Q: The target is a STAS/SEC14 domain-containing protein from Bacteroidota.

Target sequence: MITIAENAQYSLKVDISKNRAFLKINGFWRNKEDIPGYLHDWDEAIHKLTKDFTLLTDATDMTIHPGDVRDVHSKAQEKIINAGVKKVAELHSKSVASMQLDGVSSESGMPKKNFNNKEEALKWLDA

Starting minibinder: SLPPEEEAERLFNLAYRTVSVEKDFDRFVKLIVEFADVYEENGMDEKKAFRLLEKLLKVYEKVR

Predicted complex (target, then binder):
Amino acid sequence: MITIAENAQYSLKVDISKNRAFLKINGFWRNKEDIPGYLHDWDEAIHKLTKDFTLLTDATDMTIHPGDVRDVHSKAQEKIINAGVKKVAELHSKSVASMQLDGVSSESGMPKKNFNNKEEALKWLDA
Amino acid sequence: SLPPEEEAERLFNLAYRTVSVEKDFDRFVKLIVEFADVYEENGMDEKKAFRLLEKLLKVYEKVR
Repeated sequence: MITIAENAQYSLKVDISKNRAFLKINGFWRNKEDIPGYLHDWDEAIHKLTKDFTLLTDATDMTIHPGDVRDVHSKAQEKIINAGVKKVAELHSKSVASMQLDGVSSESGMPKKNFNNKEEALKWLDA
Repeated sequence: SLPPEEEAERLFNLAYRTVSVEKDFDRFVKLIVEFADVYEENGMDEKKAFRLLEKLLKVYEKVR
């Protein structure tokens, strides 16, 4: 497991042997300036992954990400899709997070499924 | 207590004032979470919830 980034707003890690990325999203991102390295960190993670990689996104602690942050998410999802992601499992505990992220994923066409159980998400990614 | 539709409306109006007048962004976030929870817990129209959430976030973007 390689840590690409770890800060108060997110963590991004790569498991090369599984060809898998792990994203954790935390809390309230006030604007895009809260996450200035996010797109660069995705470029670094993607460089360590190969086509048909999988992604686990843990959004269980996510609250509010406004429009300029949504634009950053859209750009990140374009990079992920262009890099050849096969499956994205997304963990939610509350609908406020899924409402926001589903909107972004619907626009990008990301191959995403929502889960409320980590073990089920990992099983689906391994299938 | 209020019917779920009235509670959701109360939370929306309060969130709107909190972000636009008081500019208390921490409280604003808490109120939005509660607003979304009312929709989810009562099986209310989540597409409507998202449209209303987008309105609140647009106000936040203008005033922050």

A: All structures and binding outcomes here are computed predictions, not measurements.

Q: The binder's E46 grazes target M99, and its L57 grazes target I64, H65, P66 and Q100. Is E46F/L57S predicted to bind better, worse or the same as our reference, the starting design?

A: Worse. The mutant has no reliable pose, so its contacts are unknown. Serine may give up useful nonpolar contact, but either substitution could be responsible.

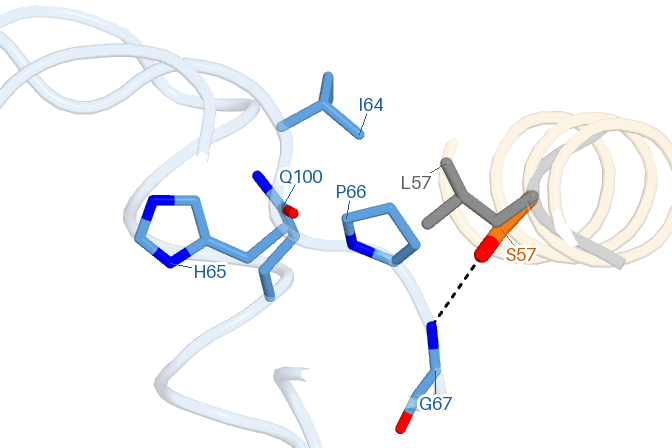
L57S near target I64, H65, P66 and Q100, with the old side chain gray, the new one orange and target residues blue. The close-ups each come from a single predicted structure, whose polar contacts are dashed; only those that persist from model to model count as bonds in the text.

Q: Binder Y60 rests against target F28, R30 and P66, and Y60 and E61 hydrogen-bond to the target backbone at R30 and G67, respectively. Would L57N/Y60Q/E61Y be a stronger or weaker candidate?

A: Weaker, by prediction, with no dependable pose. Replacing leucine and an aromatic ring with polar amides probably strips cover from target F28 and P66.

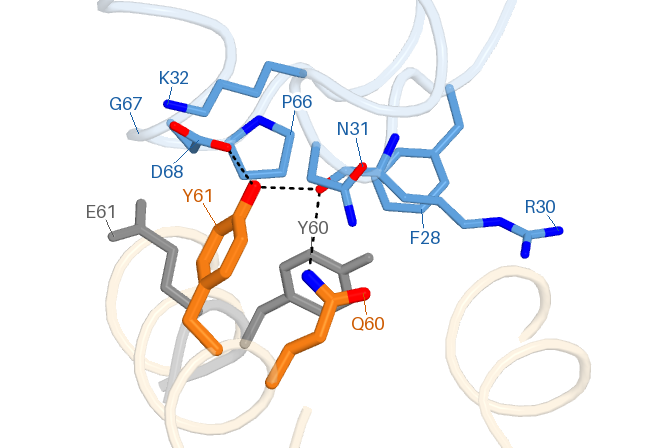
E61Y and Y60Q near target F28, R30, P66 and G67.

Q: Binder V33, A49 and L53 touch target T63, M99 and Q100, respectively. Would ordering V33I/A49V/L53K give me a better binder?

A: No, a worse one is predicted, and its placement is uncertain. Added bulk or a partly buried lysine charge might be the cause.

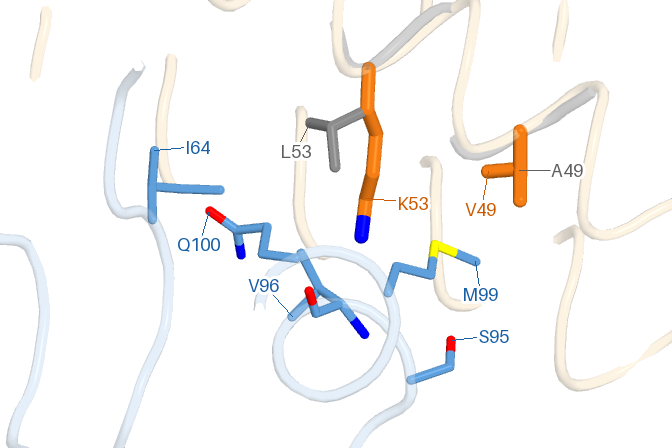
L53K and A49V laid onto the reference pose, near target I64, V96, M99 and Q100.

Q: Binder E40 hydrogen-bonds to both the side chain and backbone of target S95. How does E40L/L53W/E61I compare with the reference?

A: It is predicted to bind worse, without a clear pose. Leucine and isoleucine cannot make the glutamates' side-chain hydrogen bonds, and tryptophan may crowd the interface.

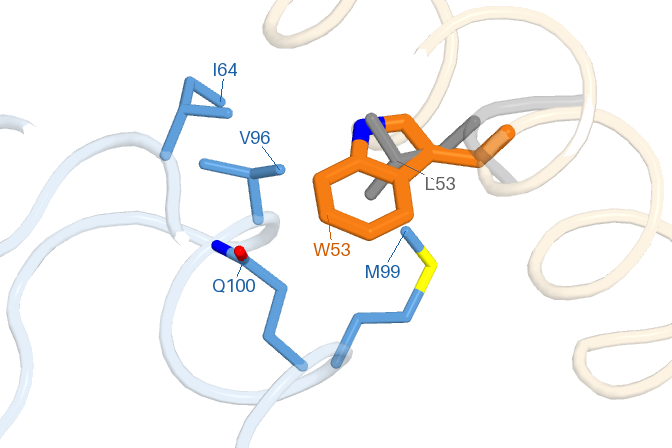
L53W near target I64, V96, M99 and Q100.

Q: Binder V29 sits against target F28 and I64. Would V29W/E61F be stronger or weaker?

A: Weaker, the prediction suggests, with no trustworthy pose. Tryptophan may be too large for valine's space, while phenylalanine cannot hydrogen-bond to target G67.

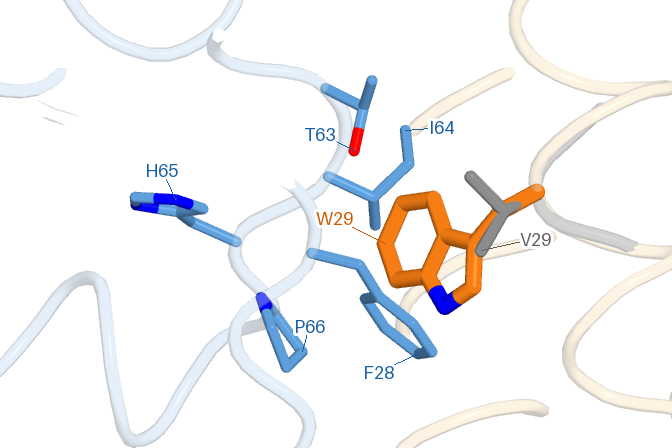
V29W laid onto the reference pose, near target F28 and I64.

Q: Binder D37 has no steady contact, whereas R64 hydrogen-bonds to target R30's backbone, touches N31 and forms a salt bridge with D68. Would D37N/E46D/R64H give me a better binder?

A: No, expect a worse one. Its pose is unresolved, but a shorter, mostly neutral histidine seems unlikely to replace arginine's reach and charge.

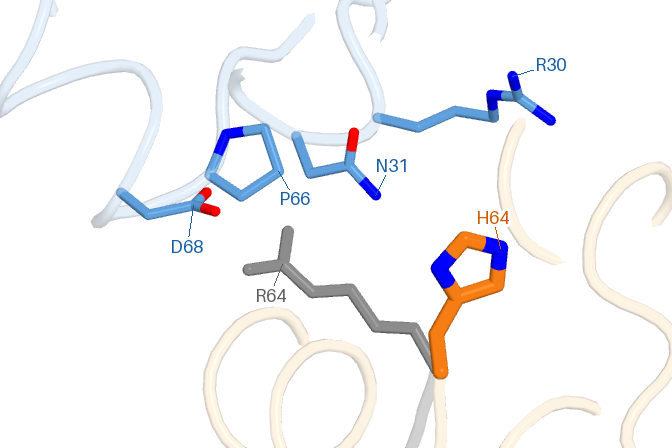
R64H near target R30, N31 and D68.

Q: D37Q/L53F changes that same aspartate and the leucine touching target Q100. Is it better, worse or the same?

A: Worse, as modelled, with no settled pose. Since binder D37 lacks a steady partner, crowding by phenylalanine is the likelier explanation.

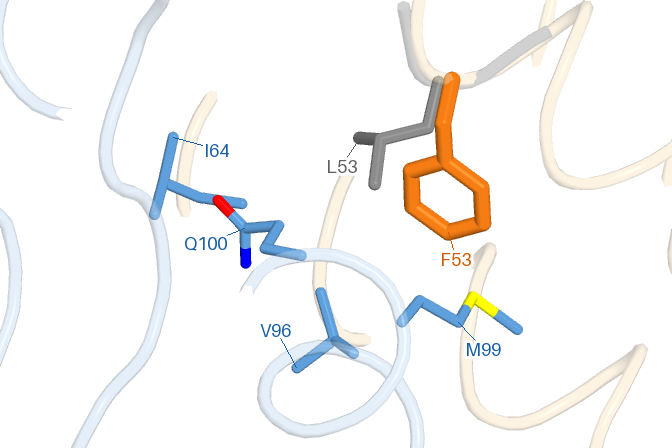
L53F laid onto the reference pose, near target I64, V96, M99 and Q100.

Q: E40M/E61S replaces the glutamates bonded to target S95 and G67. Is that a stronger or weaker candidate?

A: Weaker in the prediction, and not reliably placed. Methionine is a poor hydrogen-bond partner and serine is short, so both anchors may be lost.

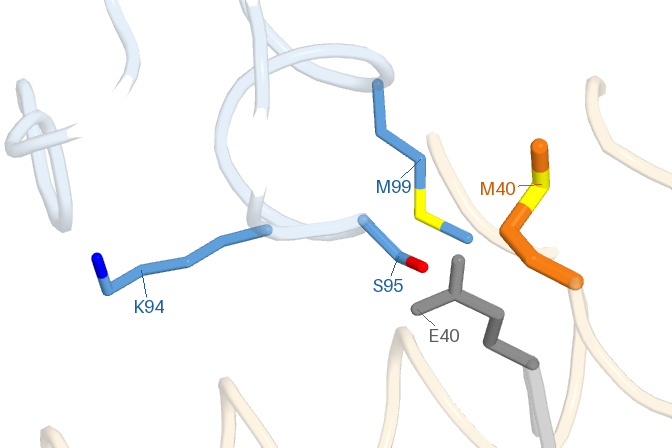
E40M near target K94, S95 and M99.

Q: Binder A36 lies against target V96 and M99, and binder E46 skims that methionine. Would ordering A36K/E46A improve binding?

A: No, predicted binding is about equivalent, so the reference stays. The pose shifts: binder K36 meets target T63 and V96, while A46 brushes target S95, V96 and M99. Gains elsewhere at target F28, K94 and M99 may offset losses at I64 and T63.

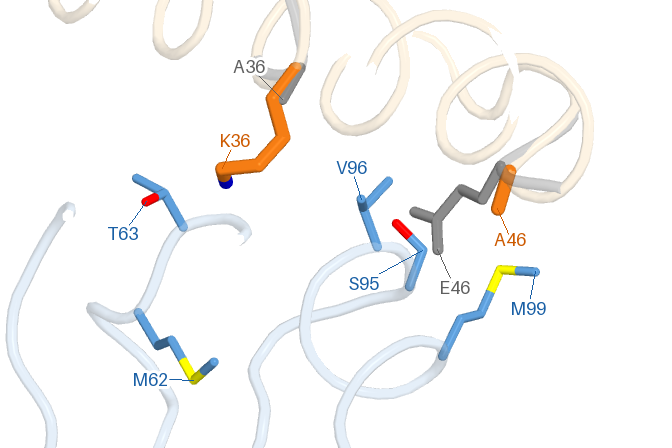
A36K and E46A near target T63, S95, V96 and M99, with the reference laid onto the mutant's pose.

Q: Binder I32 contacts target I64, a helical turn from A36. Is I32L/A36T better, worse or the same?

A: Better, by prediction, and it becomes the reference. L32 only grazes target F28 and I64, and T36 keeps target V96. Binder E40 gains a hydrogen bond to target V96's backbone, and binder E46 gains one to target S95. These may outweigh packing lost by binder V29, V33 and A49, though neither substitution is tested alone.

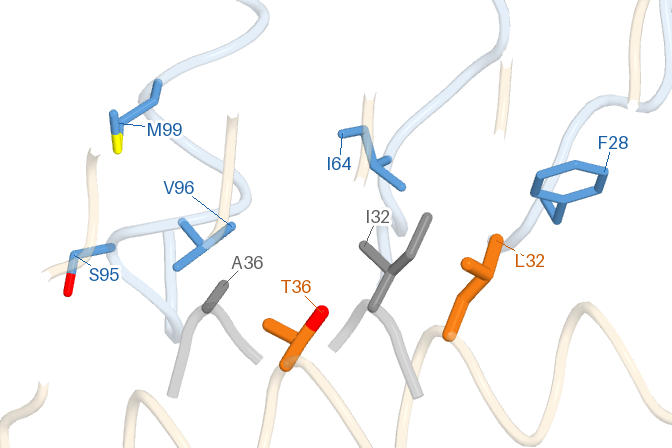
A36T and I32L near target F28, I64, V96 and M99.

Q: T36L/Y60M replaces the threonine on target V96 and the tyrosine on target F28, R30 and P66. Stronger or weaker?

A: Far weaker, the prediction says, with no credible pose. Methionine lacks tyrosine's ring and hydroxyl, and leucine may fit poorly at 36.

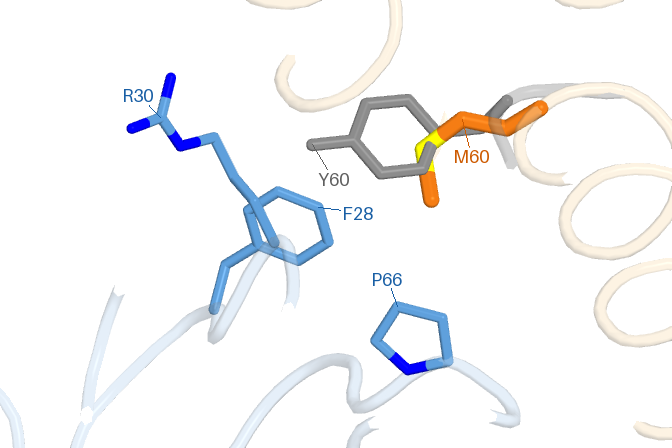
Y60M near target F28, R30 and P66.

Q: Binder E46 now bonds to target S95 and touches V96, while binder E54 forms a salt bridge with target R70. Would E46M/E54Q give me a better binder?

A: Yes, a far better one is predicted, making it the reference. M46 lies against target S95, Q54 brushes target I64 and Q100, and binder F50 and L53 gain contact with target V96. Shedding two charges may let this largely nonpolar patch pack more closely, despite losing salt bridges to target R70 and K94 and some hydrogen bonds.

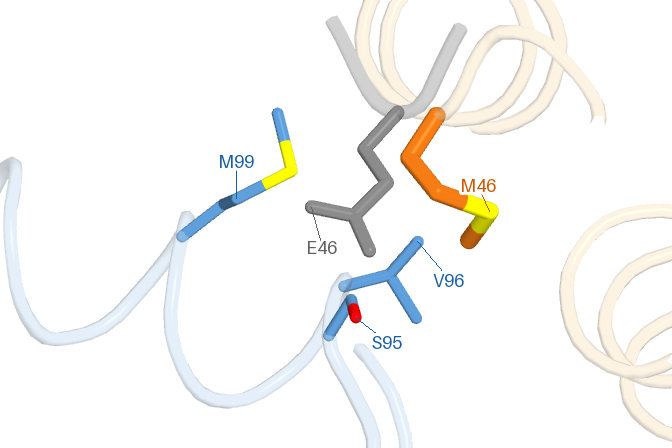
E46M near target S95, V96 and M99.

Q: Binder V33 skims target T63 and K94, K47 touches target M99, and L53 meets target I64 and V96. How does V33E/K47Y/L53S compare?

A: It is predicted to bind better and becomes the reference. E33 contacts target T63 and forms a salt bridge with K94, as binder D37 also does. Y47 rests on target M99, and S53 and L32 both meet target I64. Charge pairing and reduced crowding may each help.

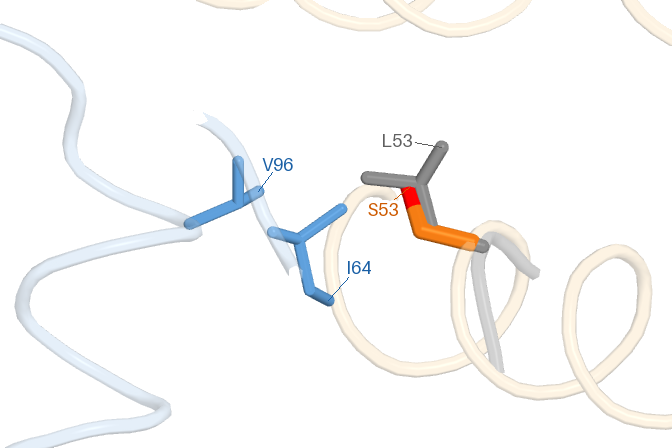
L53S near target I64 and V96.

Q: Binder E40 still bonds to target S95, and A49 lightly touches target V96. Would E40K/A49E be stronger or weaker?

A: Far weaker, as computed, with no reliable pose. Lysine probably breaks those bonds and repels target K94, while glutamate brings charge beside a nonpolar valine.

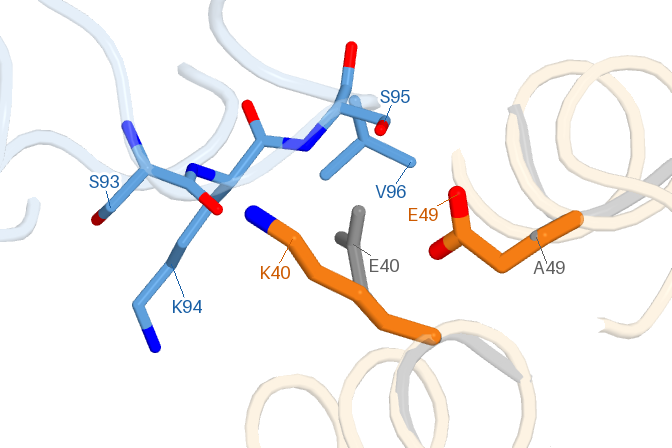
E40K and A49E laid onto the reference pose, near target K94, S95 and V96.

Q: Binder E33 pairs with target K94, while T36 and S53 touch target V96 and I64. Would ordering E33D/T36V/S53T improve binding?

A: No, predicted binding is far worse. D33 loses the salt bridge and only skims target T63, V36 keeps target V96, and T53 just grazes target I64 and V96. A hydrogen bond to target S95 also disappears. Aspartate may be too short, although all three conservative changes could contribute.

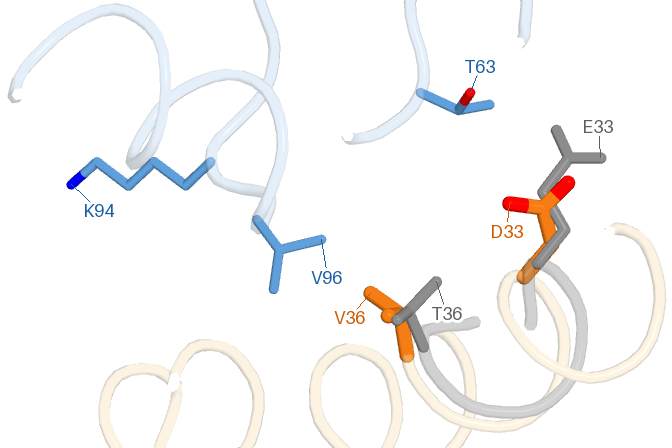
E33D and T36V near target T63, K94 and V96.

Q: E40M/Y60M/R64H changes the residues bonded to target S95, R30 and D68. Better, worse or the same?

A: Far worse, by prediction. M40 touches target K94, M60 retains target F28 and P66, and H64 hydrogen-bonds to target N31. The bonds to S95, R30 and D68 vanish, as does binder D37's salt bridge, suggesting that packing cannot replace these polar links.

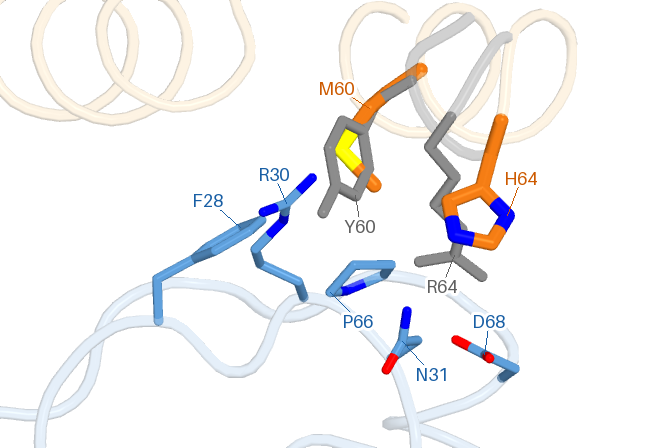
Y60M and R64H near target F28, R30, N31, P66 and D68.

Q: Which design comes out best overall?

A: The one carrying I32L/V33E/A36T/E46M/K47Y/L53S/E54Q. It is predicted to bind far better than the start, with a confidently modelled interface.

Final sequence: SLPPEEEAERLFNLAYRTVSVEKDFDRFVKLLEEFTDVYEENGMDMYKAFRLSQKLLKVYEKVR

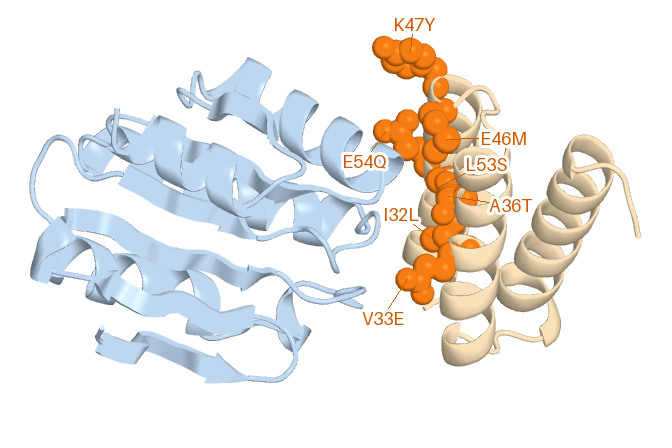
The final complex, with the target pale blue, the binder pale orange and side chains that differ from the start as orange spheres.

Q: What does this target want from a binder?

A: The predictions favor a largely nonpolar center, supplied by the binder's second and third helices. Binder V29, L32, T36, Y47, F50 and L57 together cover target F28, I64, P66, V96 and M99, with uncharged M46 and Q54 alongside.

Around it, they favor polar side chains with enough reach: acidic E33 and D37 for target K94, glutamate at 40 for target S95, and glutamate at 61 for target G67's backbone. Tyrosine at 60 and arginine at 64 hold target R30's backbone, and the arginine also pairs with target D68.

They disfavor removing those anchors, shortening binder E33, or placing bulky aromatics at 29 or 53, where the best design has valine and serine. Because every mutant combines substitutions, these single-position preferences remain inferences.